User: The target is a nuclear transport factor 2 family protein from Bacillota: MDKKQFVVEFWREVATQNASNLLSYFSPDAVINWHNTDEQFSVGEFIVANCEYPGDWLGHVERIEEVSDDLVITVARVWEATDGFSCHAVSFFMFRDDTIVRLDEYWGDDGKAPQWRLDKKIGRPISQT

The starting design is a 63-residue minibinder: ELLEKFRRYPARLVRKAMFIWLRRHGATSPLDIGQRAEGLKDNPEFEAFAREFVRREEEAARR

Backbone model:
């Protein structure tokens, strides 16, 4: 199976909160960890947590690293379509037999740099425009 | 469960209504949206807002 295509399709389903299509991405005994909130989910619990989250969300995979045959890392940006609230996730996909058996995720909200750093004029925007 | 009261409505539209309401009422980040969602389950003003929002969105989609 093409694991790059798998994780891109997974991110589309998870970001748009398409609950009916998510179950097949996981082994039945898979665990999903959200390290930023210290939560571990079963597959069914993850689908509830993700797909009942308020908002109309979209996602884009910015980076994919195939570390081994069974480990893929993604960085995805997820944003709410109306307001532009956004966040990033670093996700570690561990595979067994072409499904996810463990998913470790690290979520962080996007936002403005703290004013004290802007006032010191240290750093610059990642975008050059 | 919060969404059980709205299970007859399209889930996507209910979630969108929740987001809009929470933003108007002071939510400041994606994580804050998720943390505040519980407060909507017994909120009559939100319930009225959500029903009207879904009605308008469904009407607009038919045009």
């Amino acid at each position: 199976m093409d694991k790059k295509q798998f994780v891109v399709e997974f991110w589309r389903e998870v970001a748009t909160q398409n609950a009916s299509n998510l179950l097949s991405y996981f082994s039945p005994d898979a665990v999903i960890n959200w390290h930023n909130t210290d939560e571990q989910f079963s597959v069914g619990e993850f689908i509830v947590a993700n797909c009942e989250y308020p908002g109309d969300w979209l996602g884009h995979v910015e980076r994919i690293e195939e570390v081994s045959d069974d480990l893929v890392i993604t960085v995805a940006r997820v944003w709410e379509a109306t307001d532009g609230f956004s966040c990033h996730a670093v996700s570690f996909f561990m595979f067994r037999d072409d499904t996810i058996v463990r998913l470790d995720e690290y979520w962080g909200d996007d936002g403005k740099a703290p004013q004290w750093r802007l006032d010191k004029k240290i750093g610059r925007p990642i975008s050059q425009t | 469960e919060l969404l059980e009261k709205f299970r007859r409505y399209p889930a996507r539209l209910v979630r969108k209504a929740m987001f809009i309401w929470l933003r108007r009422h002071g939510a400041t980040s994606p994580l804050d949206i998720g943390q505040r969602a519980e407060g909507l389950k017994d909120n009559p003003e939100f319930e009225a807002f959500a029903r009207e929002f879904v009605r308008r969105e469904e009407e607009a989609a038919r045009r």

How does it sit?

Reply: The binder's first two helices lie over the target loop from Tyr53 to Asp56. Binder Arg15 hydrogen-bonds to target Gln17 and Gly55, while binder Phe19 nestles among target residues including Pro54, Trp57 and Phe85. Binder Arg12 and Arg23 form salt bridges with target Asp56 and Asp83, respectively. All structures and outcomes here are computed predictions about the interface, not measurements.

User: What does Pro30Met do to the binder?

Reply: The modelled interaction gets much stronger. In the second helix, methionine trades proline's contacts with target Trp57 and Ser86 for Cys87 and Trp107. Its backbone also hydrogen-bonds to target Asp109. Longer reach and a backbone NH, which proline lacks, probably outweigh the hydrogen bonds lost nearby. This becomes the parent, the design on which new mutations are made.

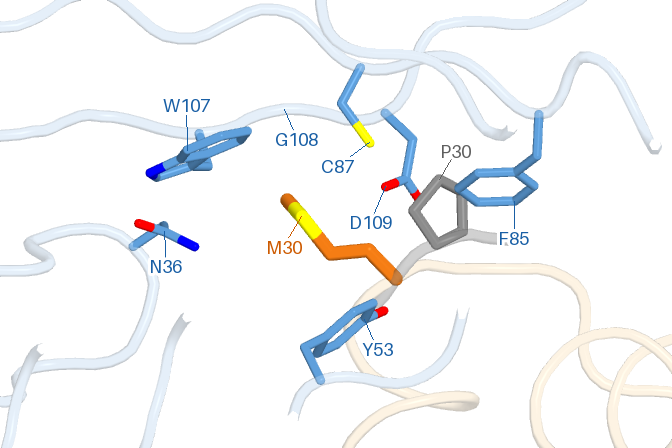
Pro30Met near target Tyr53, Cys87, Trp107 and Asp109, with the old side chain gray, the new one orange and target residues blue. Here and below, any dashes link polar atoms that lie close in one sampled model; only those that persist from model to model count as bonds in the text.

User: And Ser29Gln with Ile33Val?

Reply: The pair comes out far behind in the prediction. Loop position 29 only grazes the target either way. In the second helix, the shorter valine loses target Phe85, and binder Met30 loses target Cys87 and Trp107. Poorer packing is plausible, though neither mutation is isolated.

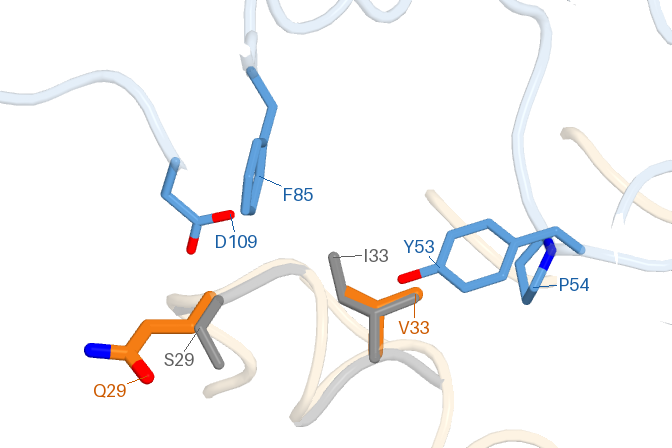
Ser29Gln and Ile33Val beside target Tyr53, Pro54, Phe85 and Asp109.

User: What about Arg12Pro and Phe19His in the first helix?

Reply: Predicted binding is about unchanged, so the parent stays. The salt bridge to target Asp56 disappears. Histidine loses target Trp57 but keeps much of phenylalanine's packing and hydrogen-bonds to target Asp83, so gains and losses may cancel.

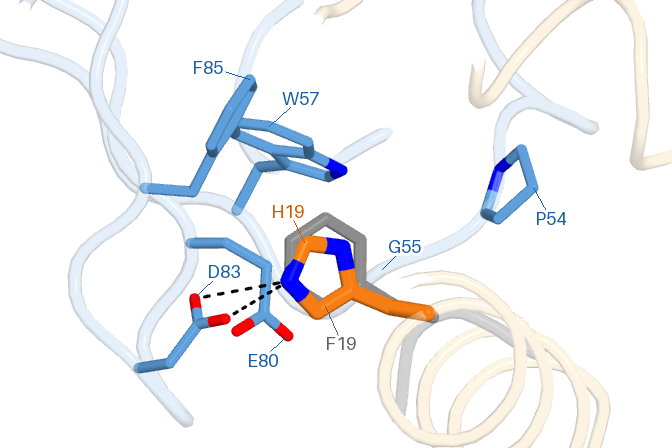
Phe19His among target Pro54, Trp57, Asp83 and Phe85.

User: How does Leu22Trp fare?

Reply: It is predicted to bind much more weakly. This first-helix leucine brushes target Pro54, whereas tryptophan finds no lasting contact. The bulky ring may fit poorly, but the contacts don't explain so large a drop.

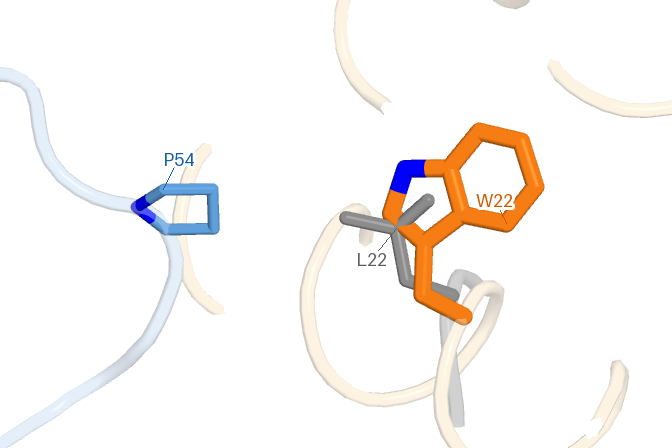
Leu22Trp with target Pro54.

User: What happens with Phe19Ala plus Arg23Pro?

Reply: The modelled interaction gets far weaker, and the binder cannot be placed reliably. Both original side chains rest against target Asp83 and Phe85. Alanine removes the ring, while proline removes a charge and may distort the first helix. Either could be responsible.

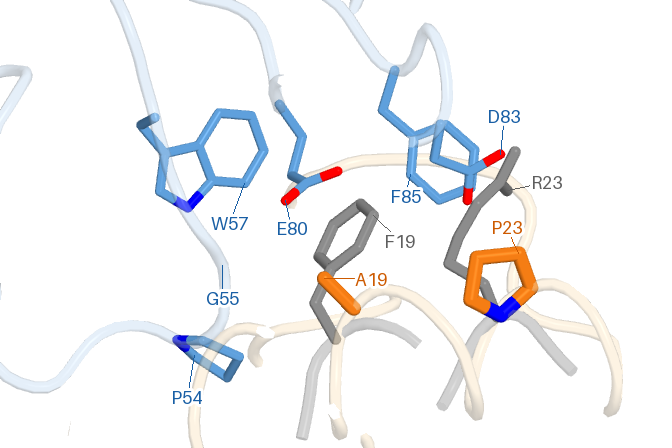
Phe19Ala and Arg23Pro with target Pro54, Trp57, Asp83 and Phe85.

User: And Glu1Asp with Arg23Leu?

Reply: This trial falls behind the parent in the prediction. Leucine still touches target Asp83 and Phe85 but cannot form the salt bridge, and the binder's terminal aspartate sits near the like-charged target Glu52. Both could cost something electrostatically. Binder Met30 also loses target Trp107.

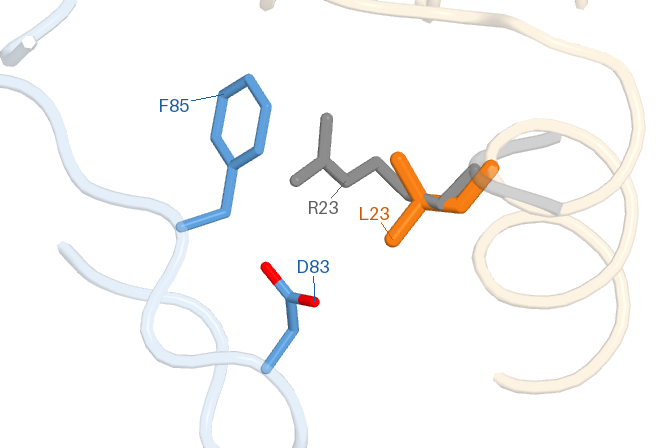
Arg23Leu beside target Asp83 and Phe85.

User: What do Glu1Gly and Thr28Asn do?

Reply: The design is predicted to bind more tightly, and both mutations join the parent. These loop positions only skim the target before and after, but binder Leu2 gains packing and a backbone hydrogen bond with target Glu52. Removing a negative charge may let the terminus settle there, though Asn28 could contribute.

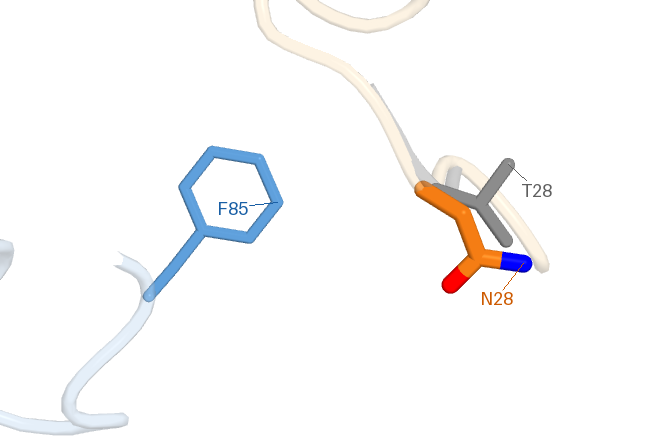
Thr28Asn near target Phe85.

User: How about Arg15His with Phe19Pro?

Reply: Predicted binding is much weaker, with no dependable bound arrangement. Histidine probably cannot match arginine's reach across target Gln17 and Glu52 through Gly55. Proline removes the aromatic ring and may also disrupt the first helix.

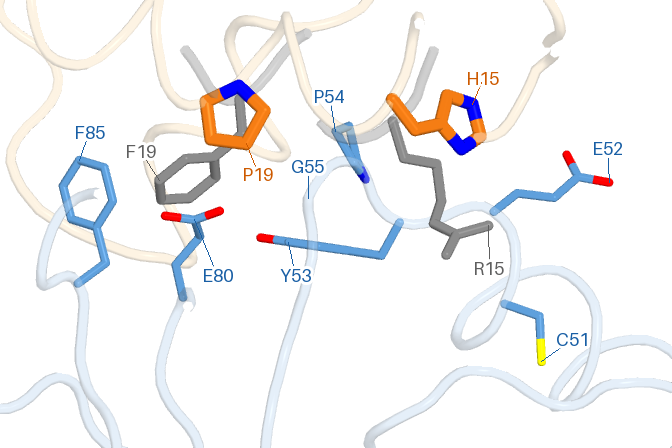
Arg15His and Phe19Pro with target Glu52, Pro54, Gly55 and Phe85.

User: And Phe19Ser with Gly34Asp?

Reply: They come out far behind in the prediction. Serine hydrogen-bonds to target Glu80 but retains only target Pro54 from phenylalanine's broad packing. In the second helix, aspartate presses against target Tyr53, while binder Arg23 switches its salt bridge from target Asp83 to Glu80. The new contacts apparently don't repay the losses.

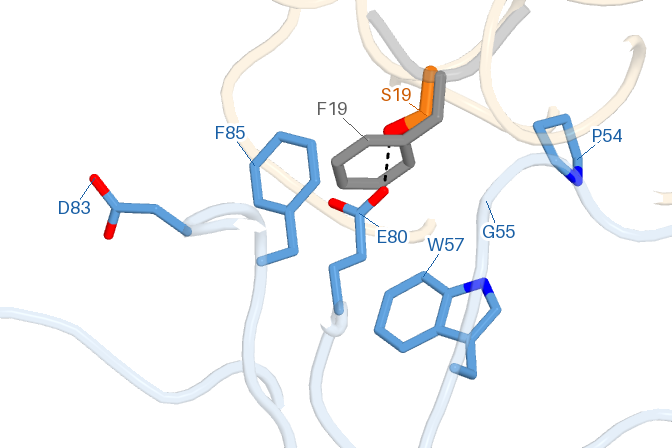
Phe19Ser among target Pro54, Trp57, Glu80 and Phe85.

User: What comes of Lys5Pro and Glu58Leu?

Reply: The modelled interaction gets stronger, making this the parent. Neither binder position, 5 in a loop or 58 in the third helix, holds a target contact before or after, and binder Ile33 loses target Phe85. Proline might stiffen the loop, but the contacts don't explain the gain.

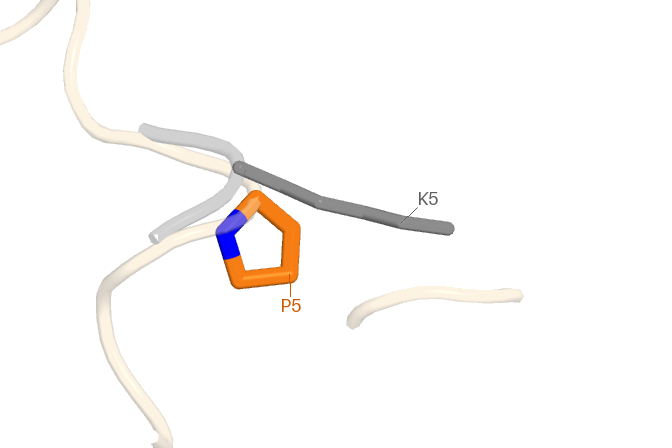
Lys5Pro, with no target residue near enough to draw.

User: What about Arg12Lys with Ile33Tyr?

Reply: This variant is predicted to bind far more weakly. Lysine preserves the salt bridge to target Asp56. Tyrosine gives up isoleucine's hold on target Tyr53 and Pro54 for target Phe85, which binder Arg23 stops touching. That suggests the ring fits poorly, although the trial doesn't isolate it.

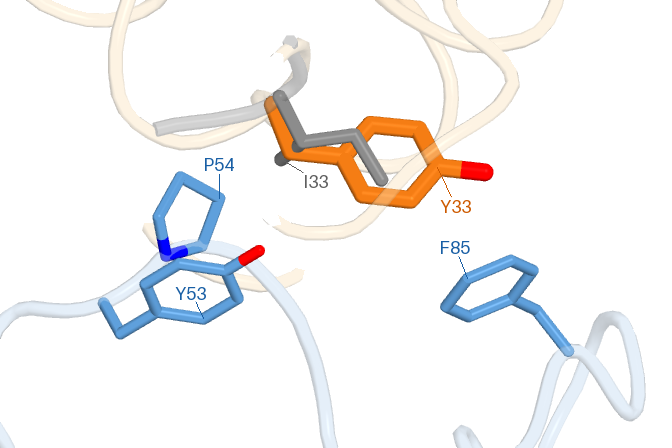
Ile33Tyr near target Tyr53, Pro54 and Phe85.

User: And Phe19Arg with Met30His?

Reply: The prediction puts them far behind. Arginine forms salt bridges with target Glu80 and Asp83 but loses Phe85. Histidine hydrogen-bonds to target Tyr53 while giving up Cys87, Trp107 and Asp109. Extra polar bonds seem a poor substitute for hydrophobic packing here, perhaps because burying polar groups means stripping away their water.

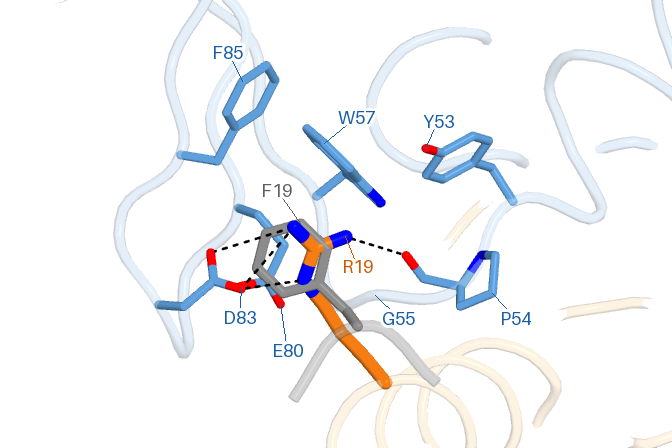
Phe19Arg among target Trp57, Glu80, Asp83 and Phe85.

User: What does Phe19Ile do alone?

Reply: It makes the modelled interaction much weaker. Isoleucine keeps target Pro54, Gly55, Glu80 and Phe85 but loses Trp57 and Asp83, so hydrophobicity alone looks insufficient. Histidine also loses target Trp57, yet its trial holds level, which suggests that a flat ring reaching target Asp83 matters more.

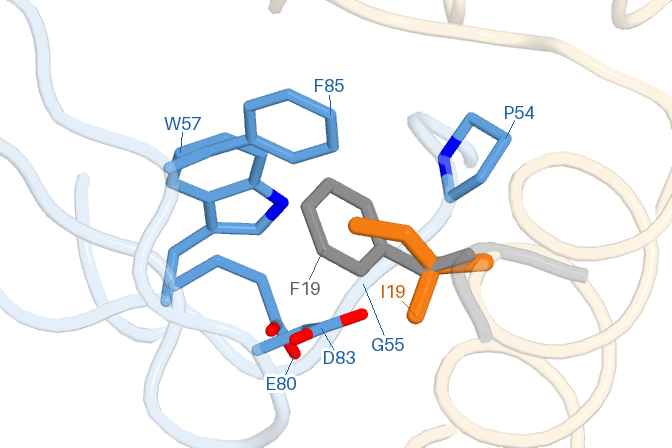
Phe19Ile among target Pro54, Trp57, Asp83 and Phe85.

User: How do Trp21Phe and Met30Pro fare?

Reply: Together they are predicted to bind more weakly. First-helix position 21 has no stable target contact with either ring. The restored proline regains target Trp57 and Ser86 but loses Trp107 and its own backbone bond to target Asp109, consistent with the first trial.

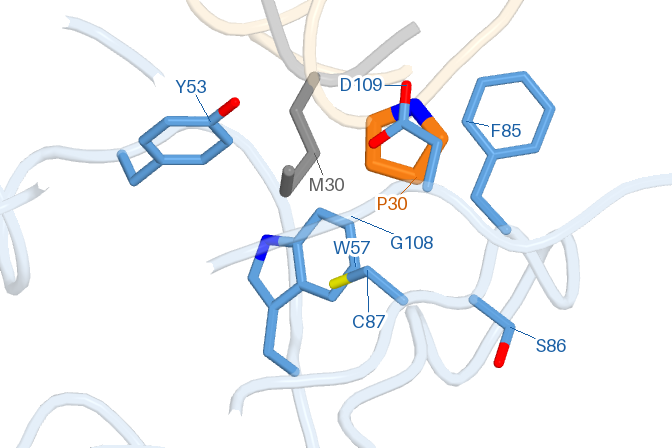
Met30Pro near target Trp57, Phe85, Cys87 and Asp109.

User: And Arg15Met with Ser29Val?

Reply: The design lands far behind in the prediction, and its placement is uncertain. Methionine is long but lacks the hydrogen-bond donors that arginine offers target Gln17 and Gly55. Since binder Ser29 makes only glancing contact, losing arginine is the likelier cause, though unproven.

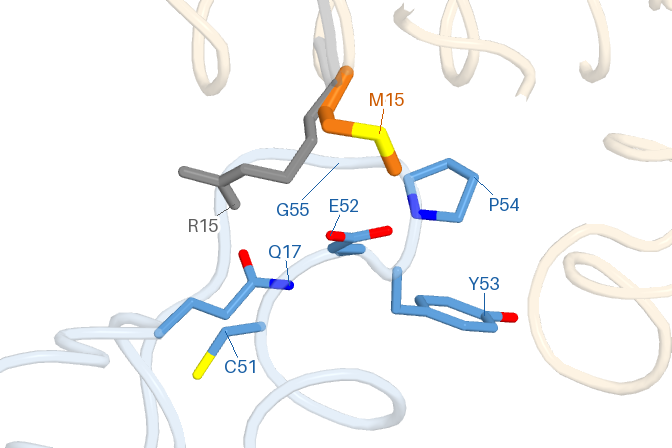
Arg15Met laid onto the parent's pose, near target Gln17, Glu52 and Gly55.

User: What about Leu2Phe with Phe19Glu?

Reply: The modelled interaction weakens greatly, leaving no trustworthy pose. Glutamate would put a negative charge in place of the ring beside target Glu80 and Asp83, probably causing repulsion. Phenylalanine at binder position 2 may also upset leucine's fit against target Glu52 and Pro54.

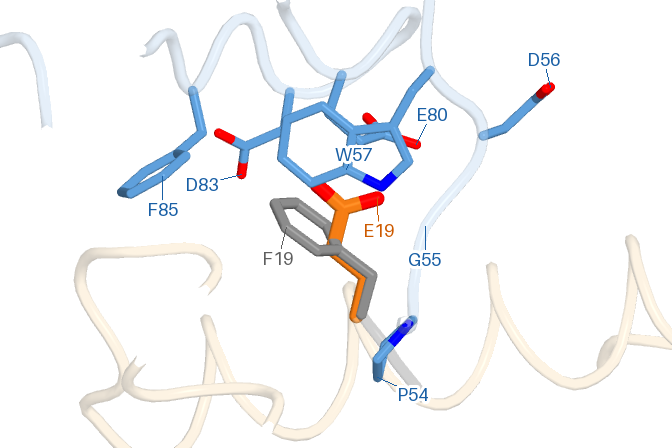
Phe19Glu laid onto the parent's pose, near target Trp57, Glu80, Asp83 and Phe85.

User: Which design is best overall, and what does this target want?

Reply: The best carries Glu1Gly, Lys5Pro, Thr28Asn, Pro30Met and Glu58Leu, and is predicted to bind much more tightly than the start: GLLEPFRRYPARLVRKAMFIWLRRHGANSMLDIGQRAEGLKDNPEFEAFAREFVRRELEAARR

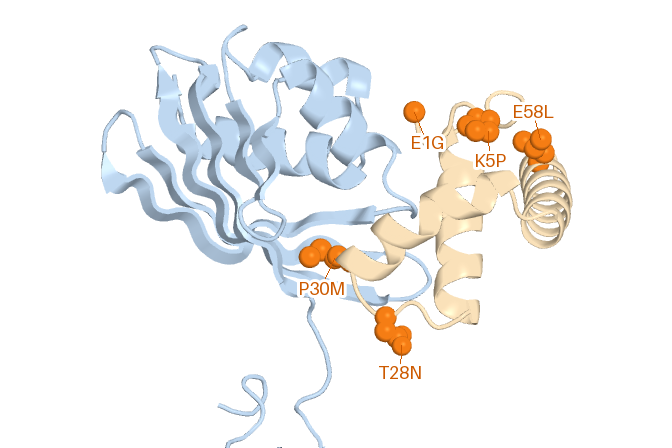
The final complex, with the target pale blue, the binder pale orange and side chains differing from the start as orange spheres.

The predictions favor methionine at binder position 30, reaching target Cys87 and Trp107 with its backbone free to bond to Asp109. They also favor a flat ring at binder position 19, against target Pro54, Asp83 and Phe85. Single mutations support both.

Paired mutations suggest keeping binder Arg15 for hydrogen bonds to target Gln17 and Gly55, binder Arg23 for its bridge to target Asp83, and binder Ile33 against target Tyr53 and Pro54. The salt bridge from binder Arg12 looks more dispensable.

The predictions disfavor tryptophan at binder position 22 and, less certainly, acidic side chains near target Glu52, Glu80 or Asp83, prolines at binder positions 19 and 23, and trading central hydrophobic packing for polar bonds.